The target is a bacterial DNA-binding transcriptional regulator of the ArsR family.

Target sequence: MDKQDTLAALAALSQETRLDIFRLLVEAGPEGRAVGRIGEALDLPSATLSFHLKELKHAGLVTVRRESRSLIYSASFSTMTGLIDYLTRNCCAGDPAACGIAPPTAAARKETA

The site combines helices with neighbouring strands and loops, and an 80-residue minibinder meets it with its first and third helices.

Starting binder: GPLVMSIYADMLEFFEEADKLKGDREAQEKLIEKLMAKMKRKRAREAKRGASEEELNKVAEMIKDQKDGYPELIDYLNNN

This is the structural model for those sequences.
């Protein structure tokens, strides 16, 4: 991600409802969640939910797919990873370990590879 | 259910199109009218086909949310 993409993602997450939606979708994992289930879980008015999902999608934070007649939203792991990588790039005067930032463990690498 | 999800799809398409019409409030308001009419027609059609009372009531709530909330959401959209 570049600086402009990072700013867009941060701006989209700087709103309570969008943050709640994003967190719910992160917790749902790659399977995602149907839009109606998101609304039920967060007790959101449908117009409000639909607007915020559009904002999150335009910022690249969520993706949508159609399964039969359902719209399934998922958090974009690649966007989230790219955001974290941009924010921590060359951190700690080039020594991430000095700040408690360690490379992925063998267990974490196994889960991703 | 399938009716509620179809209505969500229509609402999401509305906001995508409304965003493309940013700054043209007259066009956005016409789009709102078309969406509201479509939602009402879908609800009426599915009621004749025996859709559950719960699903029909949820769609009525969604139509009300759109009617009550549109001016403020459109203002937000056009200013952000």

On the target, a helical stretch presents Ser46, Ala47, Ser50, Phe51, Lys54 and Lys57. Nearby are helical Val35 and Gly36, and a strand-and-loop region running from Arg66 to Tyr73. All structures and binding outcomes here are predicted; none is measured. Each design is made from the current lead, initially the starting binder, and compared with it.

## Design 1: M5D

Met5, in the binder's first helix, rests against target Val35, Arg69 and Ser70. What happens when it becomes a short, acidic aspartate?

The design is far more likely to bind, by the model, and becomes the current lead. Asp5 still touches Val35 and Ser70 and adds hydrogen bonds to the target backbone at Gly36 and Leu71. These probably anchor the helix more precisely than methionine can.

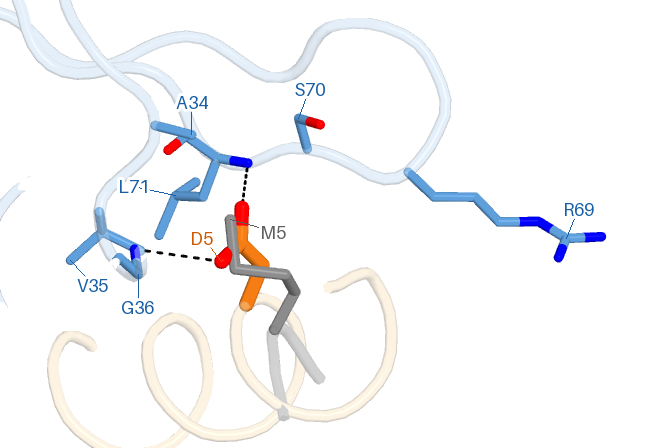
M5D, with the old side chain gray, the new one orange, and target residues including Val35, Gly36 and Leu71 blue. Each close-up shows one of several predicted models, with close polar atoms joined by dashes; the description keeps to bonds found in a majority of the models.

## Design 2: P2G

Binder Pro2, near the start of the first helix, leans on target Arg69. Can glycine stand in?

It comes out behind in the prediction. Gly2 hardly reaches Arg69, and losing the proline ring may cost both contact surface and rigidity.

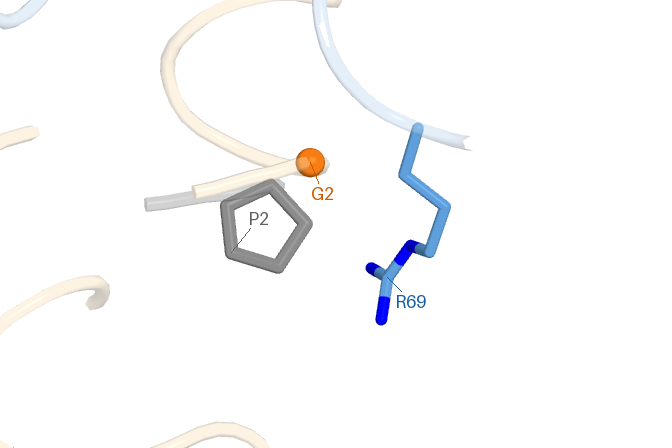
P2G beside target Arg69.

## Design 3: D5E + L73I

Binder Asp5 bonds to the backbone of target Gly36 and Leu71, while Leu73, in the binder's third helix, touches target Ala47 and Phe51. How do two conservative edits fare?

The result is a poorer predicted binder. Glu5 bonds to the backbone of Val35 and Gly36 but loses Leu71, and Ile73 keeps only Ala47. Either the longer acid or the shifted branch could be responsible.

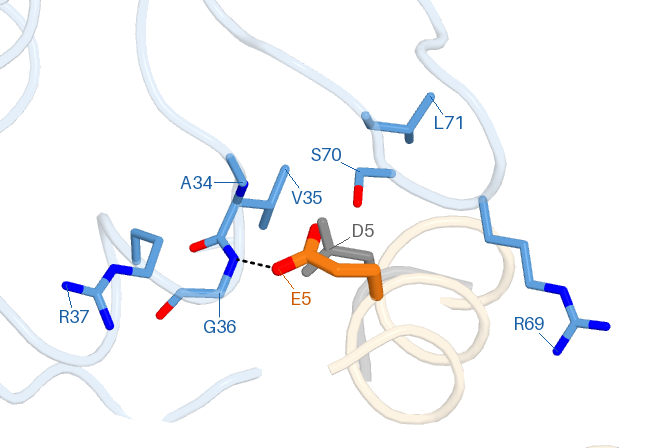
D5E among target Val35, Gly36, Ser70 and Leu71.

## Design 4: A9E

Ala9, in the binder's first helix, only grazes target Arg66 and Leu71. What does a glutamate do here?

The edit is predicted to be damaging. Glu9 forms a salt bridge with Arg66, while binder Leu12 shifts from target Lys54 to Ser50 and Tyr73. These contacts do not readily explain the setback.

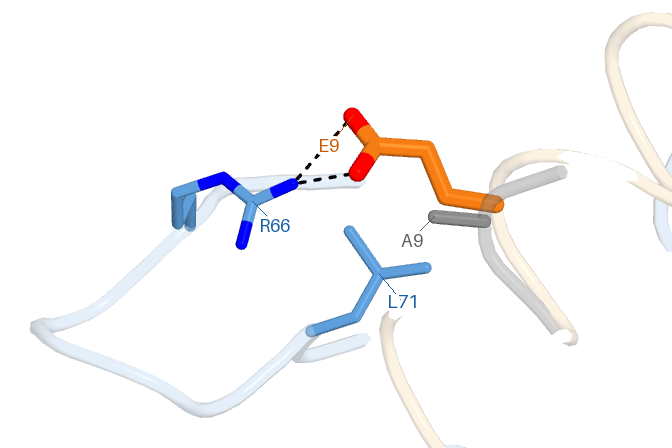
A9E beside target Arg66 and Leu71.

## Design 5: D5T

Binder Asp5 links the target backbone at Gly36 and Leu71. Does threonine, small and polar but uncharged, serve as well?

By the model, this design is less likely to bind. Thr5 touches target Arg69, Ser70 and Leu71, but its backbone hydrogen bond goes to Arg69. A hydroxyl apparently cannot span the site as the carboxylate does.

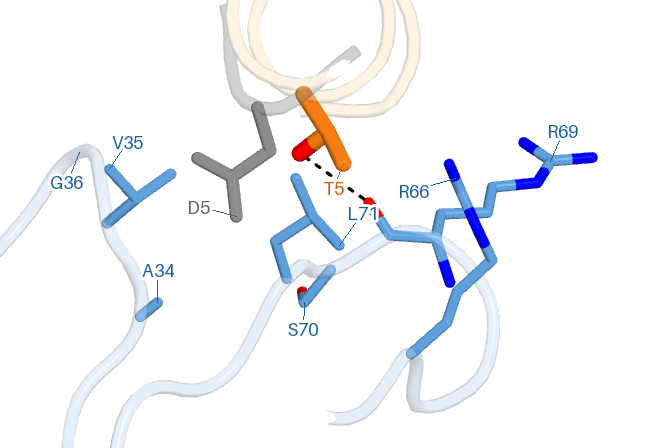
D5T with target Gly36, Arg69, Ser70 and Leu71.

## Design 6: M11F + F15L

In the binder's first helix, Met11 lies against target Ser46, Ala47 and Ser50, and Phe15 against target Ser50, Phe51 and Lys54. What if the aromatic ring moves from position 15 to 11?

The design falls far behind in the prediction. The model cannot place it reliably, so there are no new contacts to interpret, and this pair alone cannot show which edit is at fault.

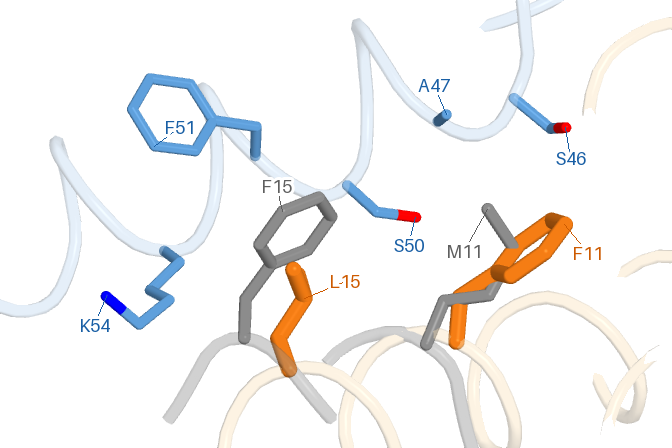
M11F + F15L with target Ser46, Ala47, Ser50, Phe51 and Lys54.

## Design 7: M62S

Met62, in the binder's third helix, contacts target Ser46. How does a small, polar serine compare?

It makes a much poorer predicted binder, with no dependable docking arrangement. Methionine's long side chain may be needed to cover Ser46 or to support the binder's own helices.

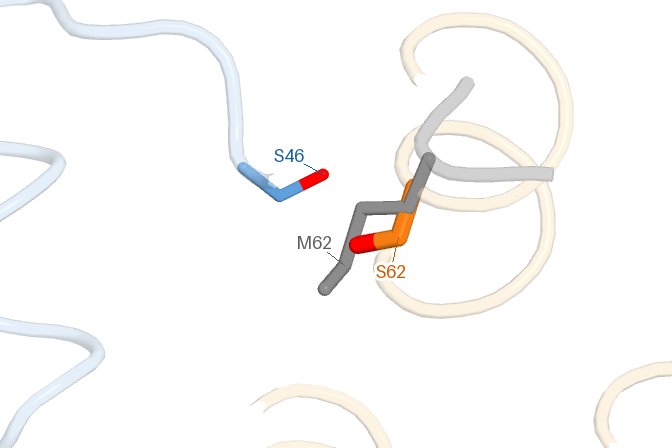
M62S near target Ser46.

## Design 8: M11F

Binder Met11 fits against target Ser46, Ala47 and Ser50. What does phenylalanine do here when binder Phe15 stays in place?

The edit is predicted to be severely damaging, and the binder's placement is again uncertain. A rigid ring may not fit where flexible methionine lies along the target helix. M11F could thus account for Design 6 by itself, leaving the effect of F15L unknown.

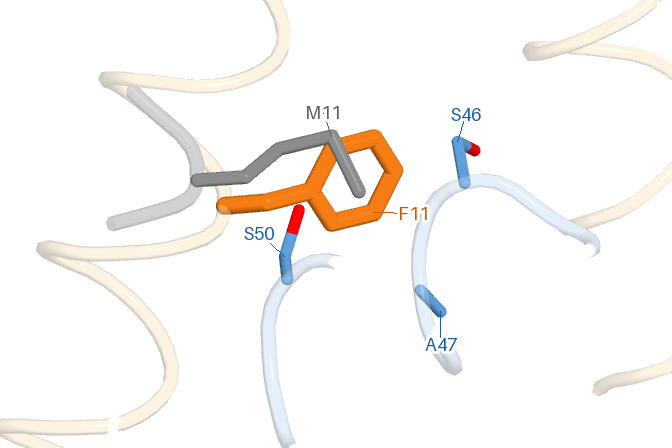
M11F beside target Ser46, Ala47 and Ser50.

## Design 9: P2E + A9I

Binder Pro2 touches target Arg69, and binder Ala9 sits at the edge of target Arg66 and Leu71. What comes of an acid at the first position and a branched hydrophobic residue at the second?

The design is far less likely to bind, by the model. Glu2 touches Arg69 without a salt bridge, Ile9 reaches Leu71, and binder Gln66 loses its hydrogen bond to target Ser46. Losing proline may contribute, as in Design 2, but the contacts do not explain so large a drop.

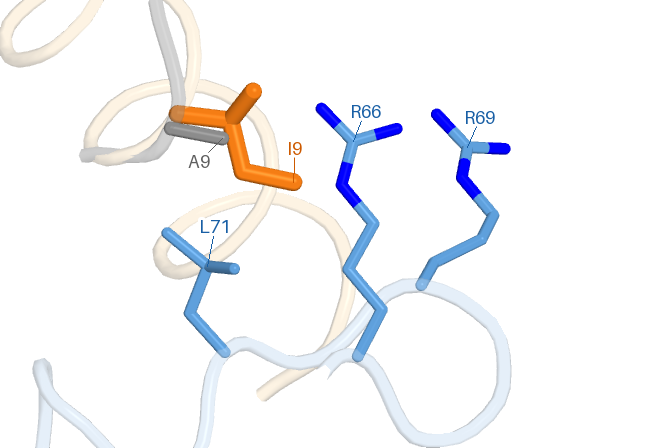
A9I with target Arg66, Arg69 and Leu71.

## Design 10: L77F

Leu77, in the binder's third helix, just brushes target Phe51 and Lys54. How does a larger, aromatic side chain fare?

It is a poorer predicted binder. Phe77 meets Phe51, but binder Asp5 loses its bond to the backbone of target Gly36. Extra bulk at one end of the interface may disturb the other.

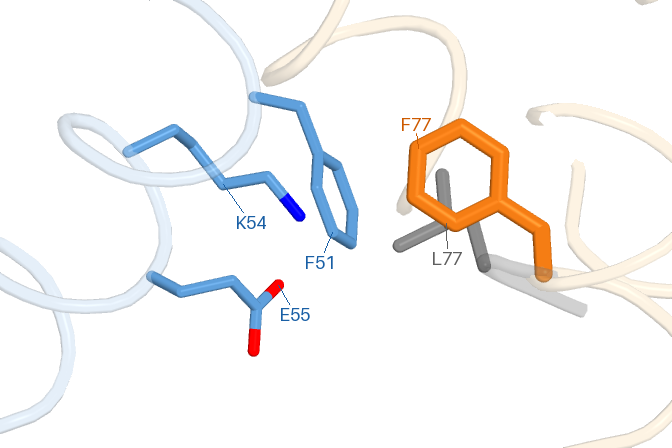
L77F near target Phe51, Lys54 and Glu55.

## Design 11: L12K

Leu12, in the binder's first helix, rests on target Lys54. What follows if it becomes lysine?

The prediction puts this design far behind and gives no trustworthy complex. A positive charge is probably unwelcome so near target Lys54 and Lys57, particularly if partly buried.

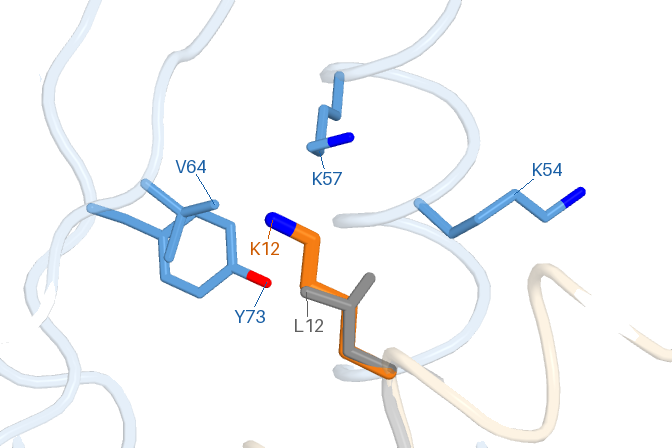
L12K laid onto the earlier design's pose, with target Lys54, Lys57, Val64 and Tyr73.

## Design 12: L12I

Binder Leu12 has target Lys54 as its only clear partner in the current lead. Does its isomer, isoleucine, behave differently?

The edit is predicted to be strongly advantageous and joins M5D in the current lead. Ile12 touches target Ser50, Leu53, Lys54 and Tyr73 together, whereas leucine tends to switch between partners. Branching nearer the backbone seems to fill this patch better, outweighing a lost salt bridge between binder Asp19 and target Lys54.

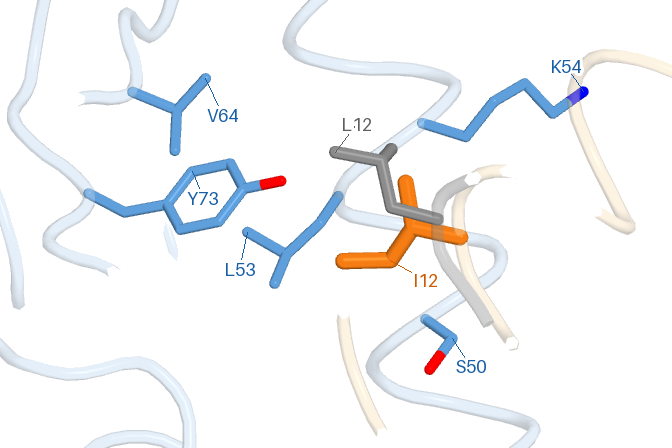
L12I among target Ser50, Leu53, Lys54 and Tyr73.

## Design 13: F15N + E16D

Binder Phe15 covers target Ser50, Phe51 and Lys54, and its neighbour Glu16 touches Lys54 and pairs with target Lys57. What is the effect of smaller, polar residues at both?

By the model, binding becomes much less likely. Asn15 hydrogen-bonds to Ser50 but leaves Phe51, while Asp16 trades the salt bridge for a hydrogen bond to target His58. Binder Ile12 also loses target Leu53. The new bonds apparently fail to repay these losses, though the two edits cannot be separated here.

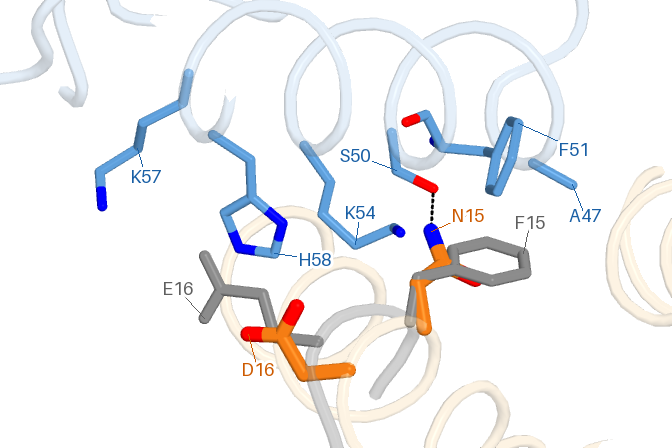
F15N + E16D with target Ser50, Phe51, Lys54, Lys57 and His58.

## Design 14: F15D

The ring of binder Phe15 lies against target Ser50, Phe51 and positively charged Lys54. Does aspartate suit these neighbours?

This design comes out far behind in the prediction. Asp15 hydrogen-bonds to Ser50 and the Phe51 backbone and touches Lys54 without a salt bridge, while binder Ile12 again loses target Leu53. The position appears to need broad nonpolar coverage more than hydrogen bonds.

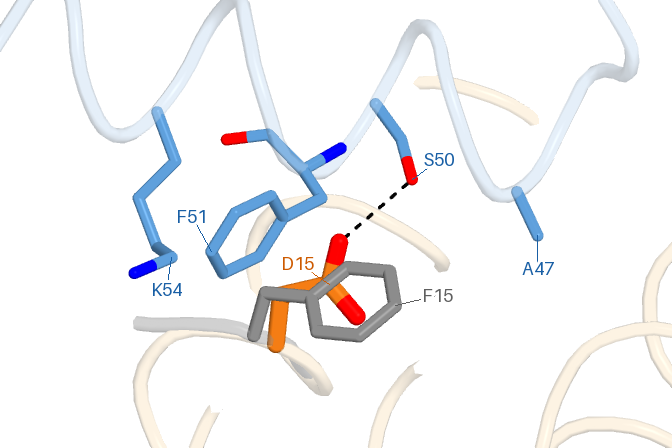
F15D beside target Ala47, Ser50, Phe51 and Lys54.

## Design 15: A9R

Binder Ala9 still makes little contact with target Arg66 and Leu71. What happens with a long, positive arginine?

The edit is predicted to be tolerated, with about the same outcome, and the current lead keeps alanine. Arg9 lies against Leu71 but brings its charge near Arg66, so added contact and repulsion may cancel.

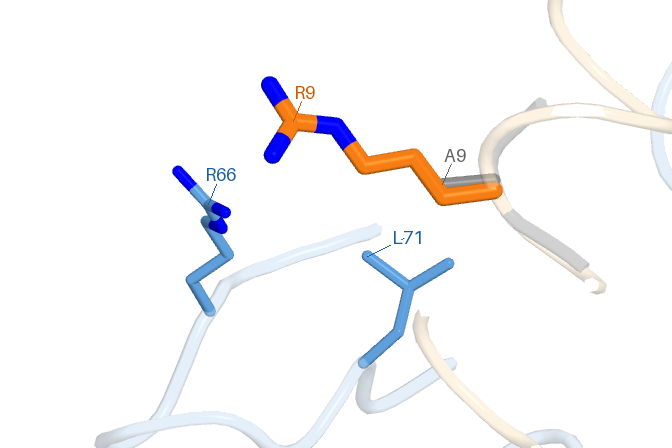
A9R beside target Arg66 and Leu71.

## Design 16: Y8W

Tyr8, in the binder's first helix, sits among target Val35, Gly36, Ser46 and Leu49. How does tryptophan's larger ring fare?

The model finds it less likely to bind. Trp8 keeps the same partners, but binder Asp5 loses its bonds to the backbone of target Gly36 and Leu71 and bonds to target Ser70 instead. The bigger ring probably displaces that anchor.

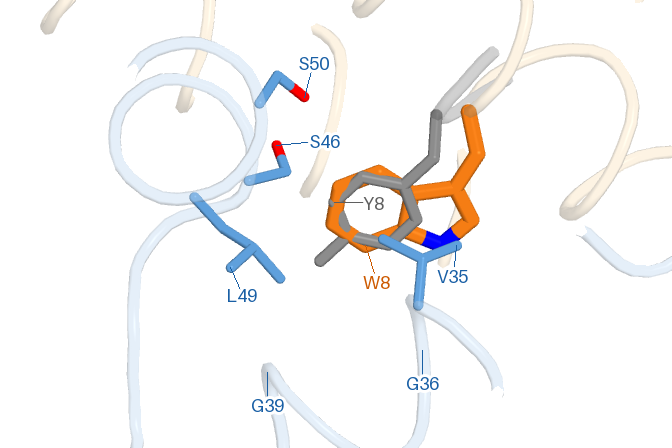
Y8W among target Val35, Gly36, Ser46 and Leu49.

## Design 17: A9E + F15Y

Binder Ala9 skims target Arg66 and Leu71, and binder Phe15 covers target Ser50, Phe51 and Lys54. What results from an acid at one and a ring hydroxyl at the other?

The pair comes out ahead in the prediction, and both edits enter the current lead. Glu9 forms a salt bridge with Arg66 and also lies against Leu71, Tyr15 preserves the ring's contacts, and binder Asp65 gains target Pro45. A9E alone falls behind in Design 4, so the gain could come from tyrosine, from the combination, or from glutamate fitting differently with binder Ile12 present.

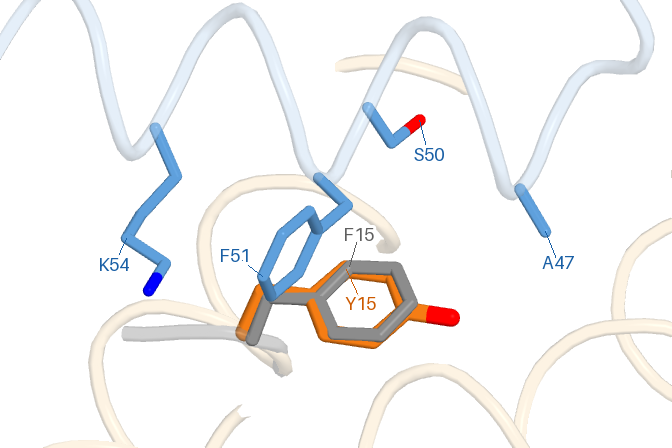
F15Y beside target Ala47, Ser50, Phe51 and Lys54.

## Design 18: L77E

Binder Leu77 now rests on target Phe51. What does a glutamate do in its place?

It yields a far poorer predicted binder. Glu77 sits near the like charge of target Glu55, and both it and binder Tyr76 lose Phe51. Repulsion and lost hydrophobic cover are the likely causes.

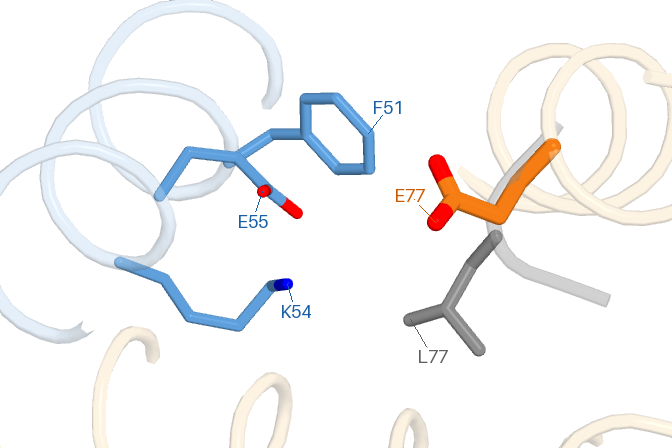
L77E near target Phe51, Lys54 and Glu55.

## What the predictions favor

The best design overall is Design 17, which carries M5D + A9E + L12I + F15Y. It is a far better predicted binder than the start, and its interface is modelled with confidence.

Final binder: GPLVDSIYEDMIEFYEEADKLKGDREAQEKLIEKLMAKMKRKRAREAKRGASEEELNKVAEMIKDQKDGYPELIDYLNNN

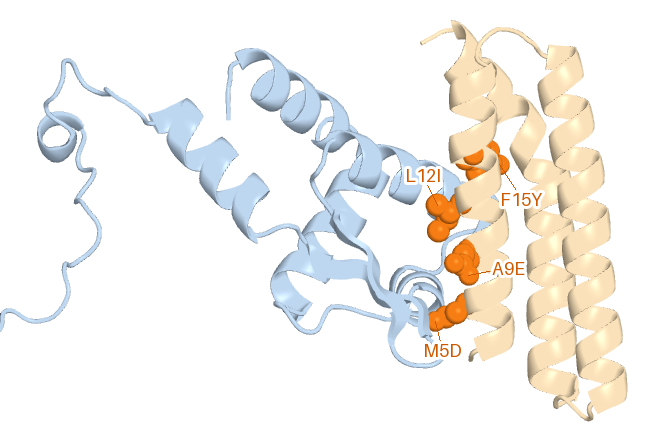
The whole final complex, with the target pale blue, the binder pale orange, and side chains that differ from the start as orange spheres.

The predictions favor an interface carried mainly by the binder's first helix. Position 5 does best as aspartate, bonded to the target backbone at Gly36 and Leu71. Position 12 prefers isoleucine against target Ser50, Leu53 and Tyr73, and position 15 an aromatic ring over target Ser50, Phe51 and Lys54. Binder Pro2, Tyr8 and Met11 are worth keeping. Binder Glu9 and Glu16 pair with target Arg66 and Lys57, though neither shows a benefit in isolation. On the binder's third helix, the model favors Met62 against target Ser46, and leucine at 77, and perhaps 73, against target Phe51.

The predictions argue against bulkier rings at binder positions 8, 11 and 77, small polar residues at 15 and 62, lysine at 12 and glutamate at 77. A new hydrogen bond or salt bridge is no guarantee of better predicted binding, especially when it costs hydrophobic contact or unseats the aspartate anchor.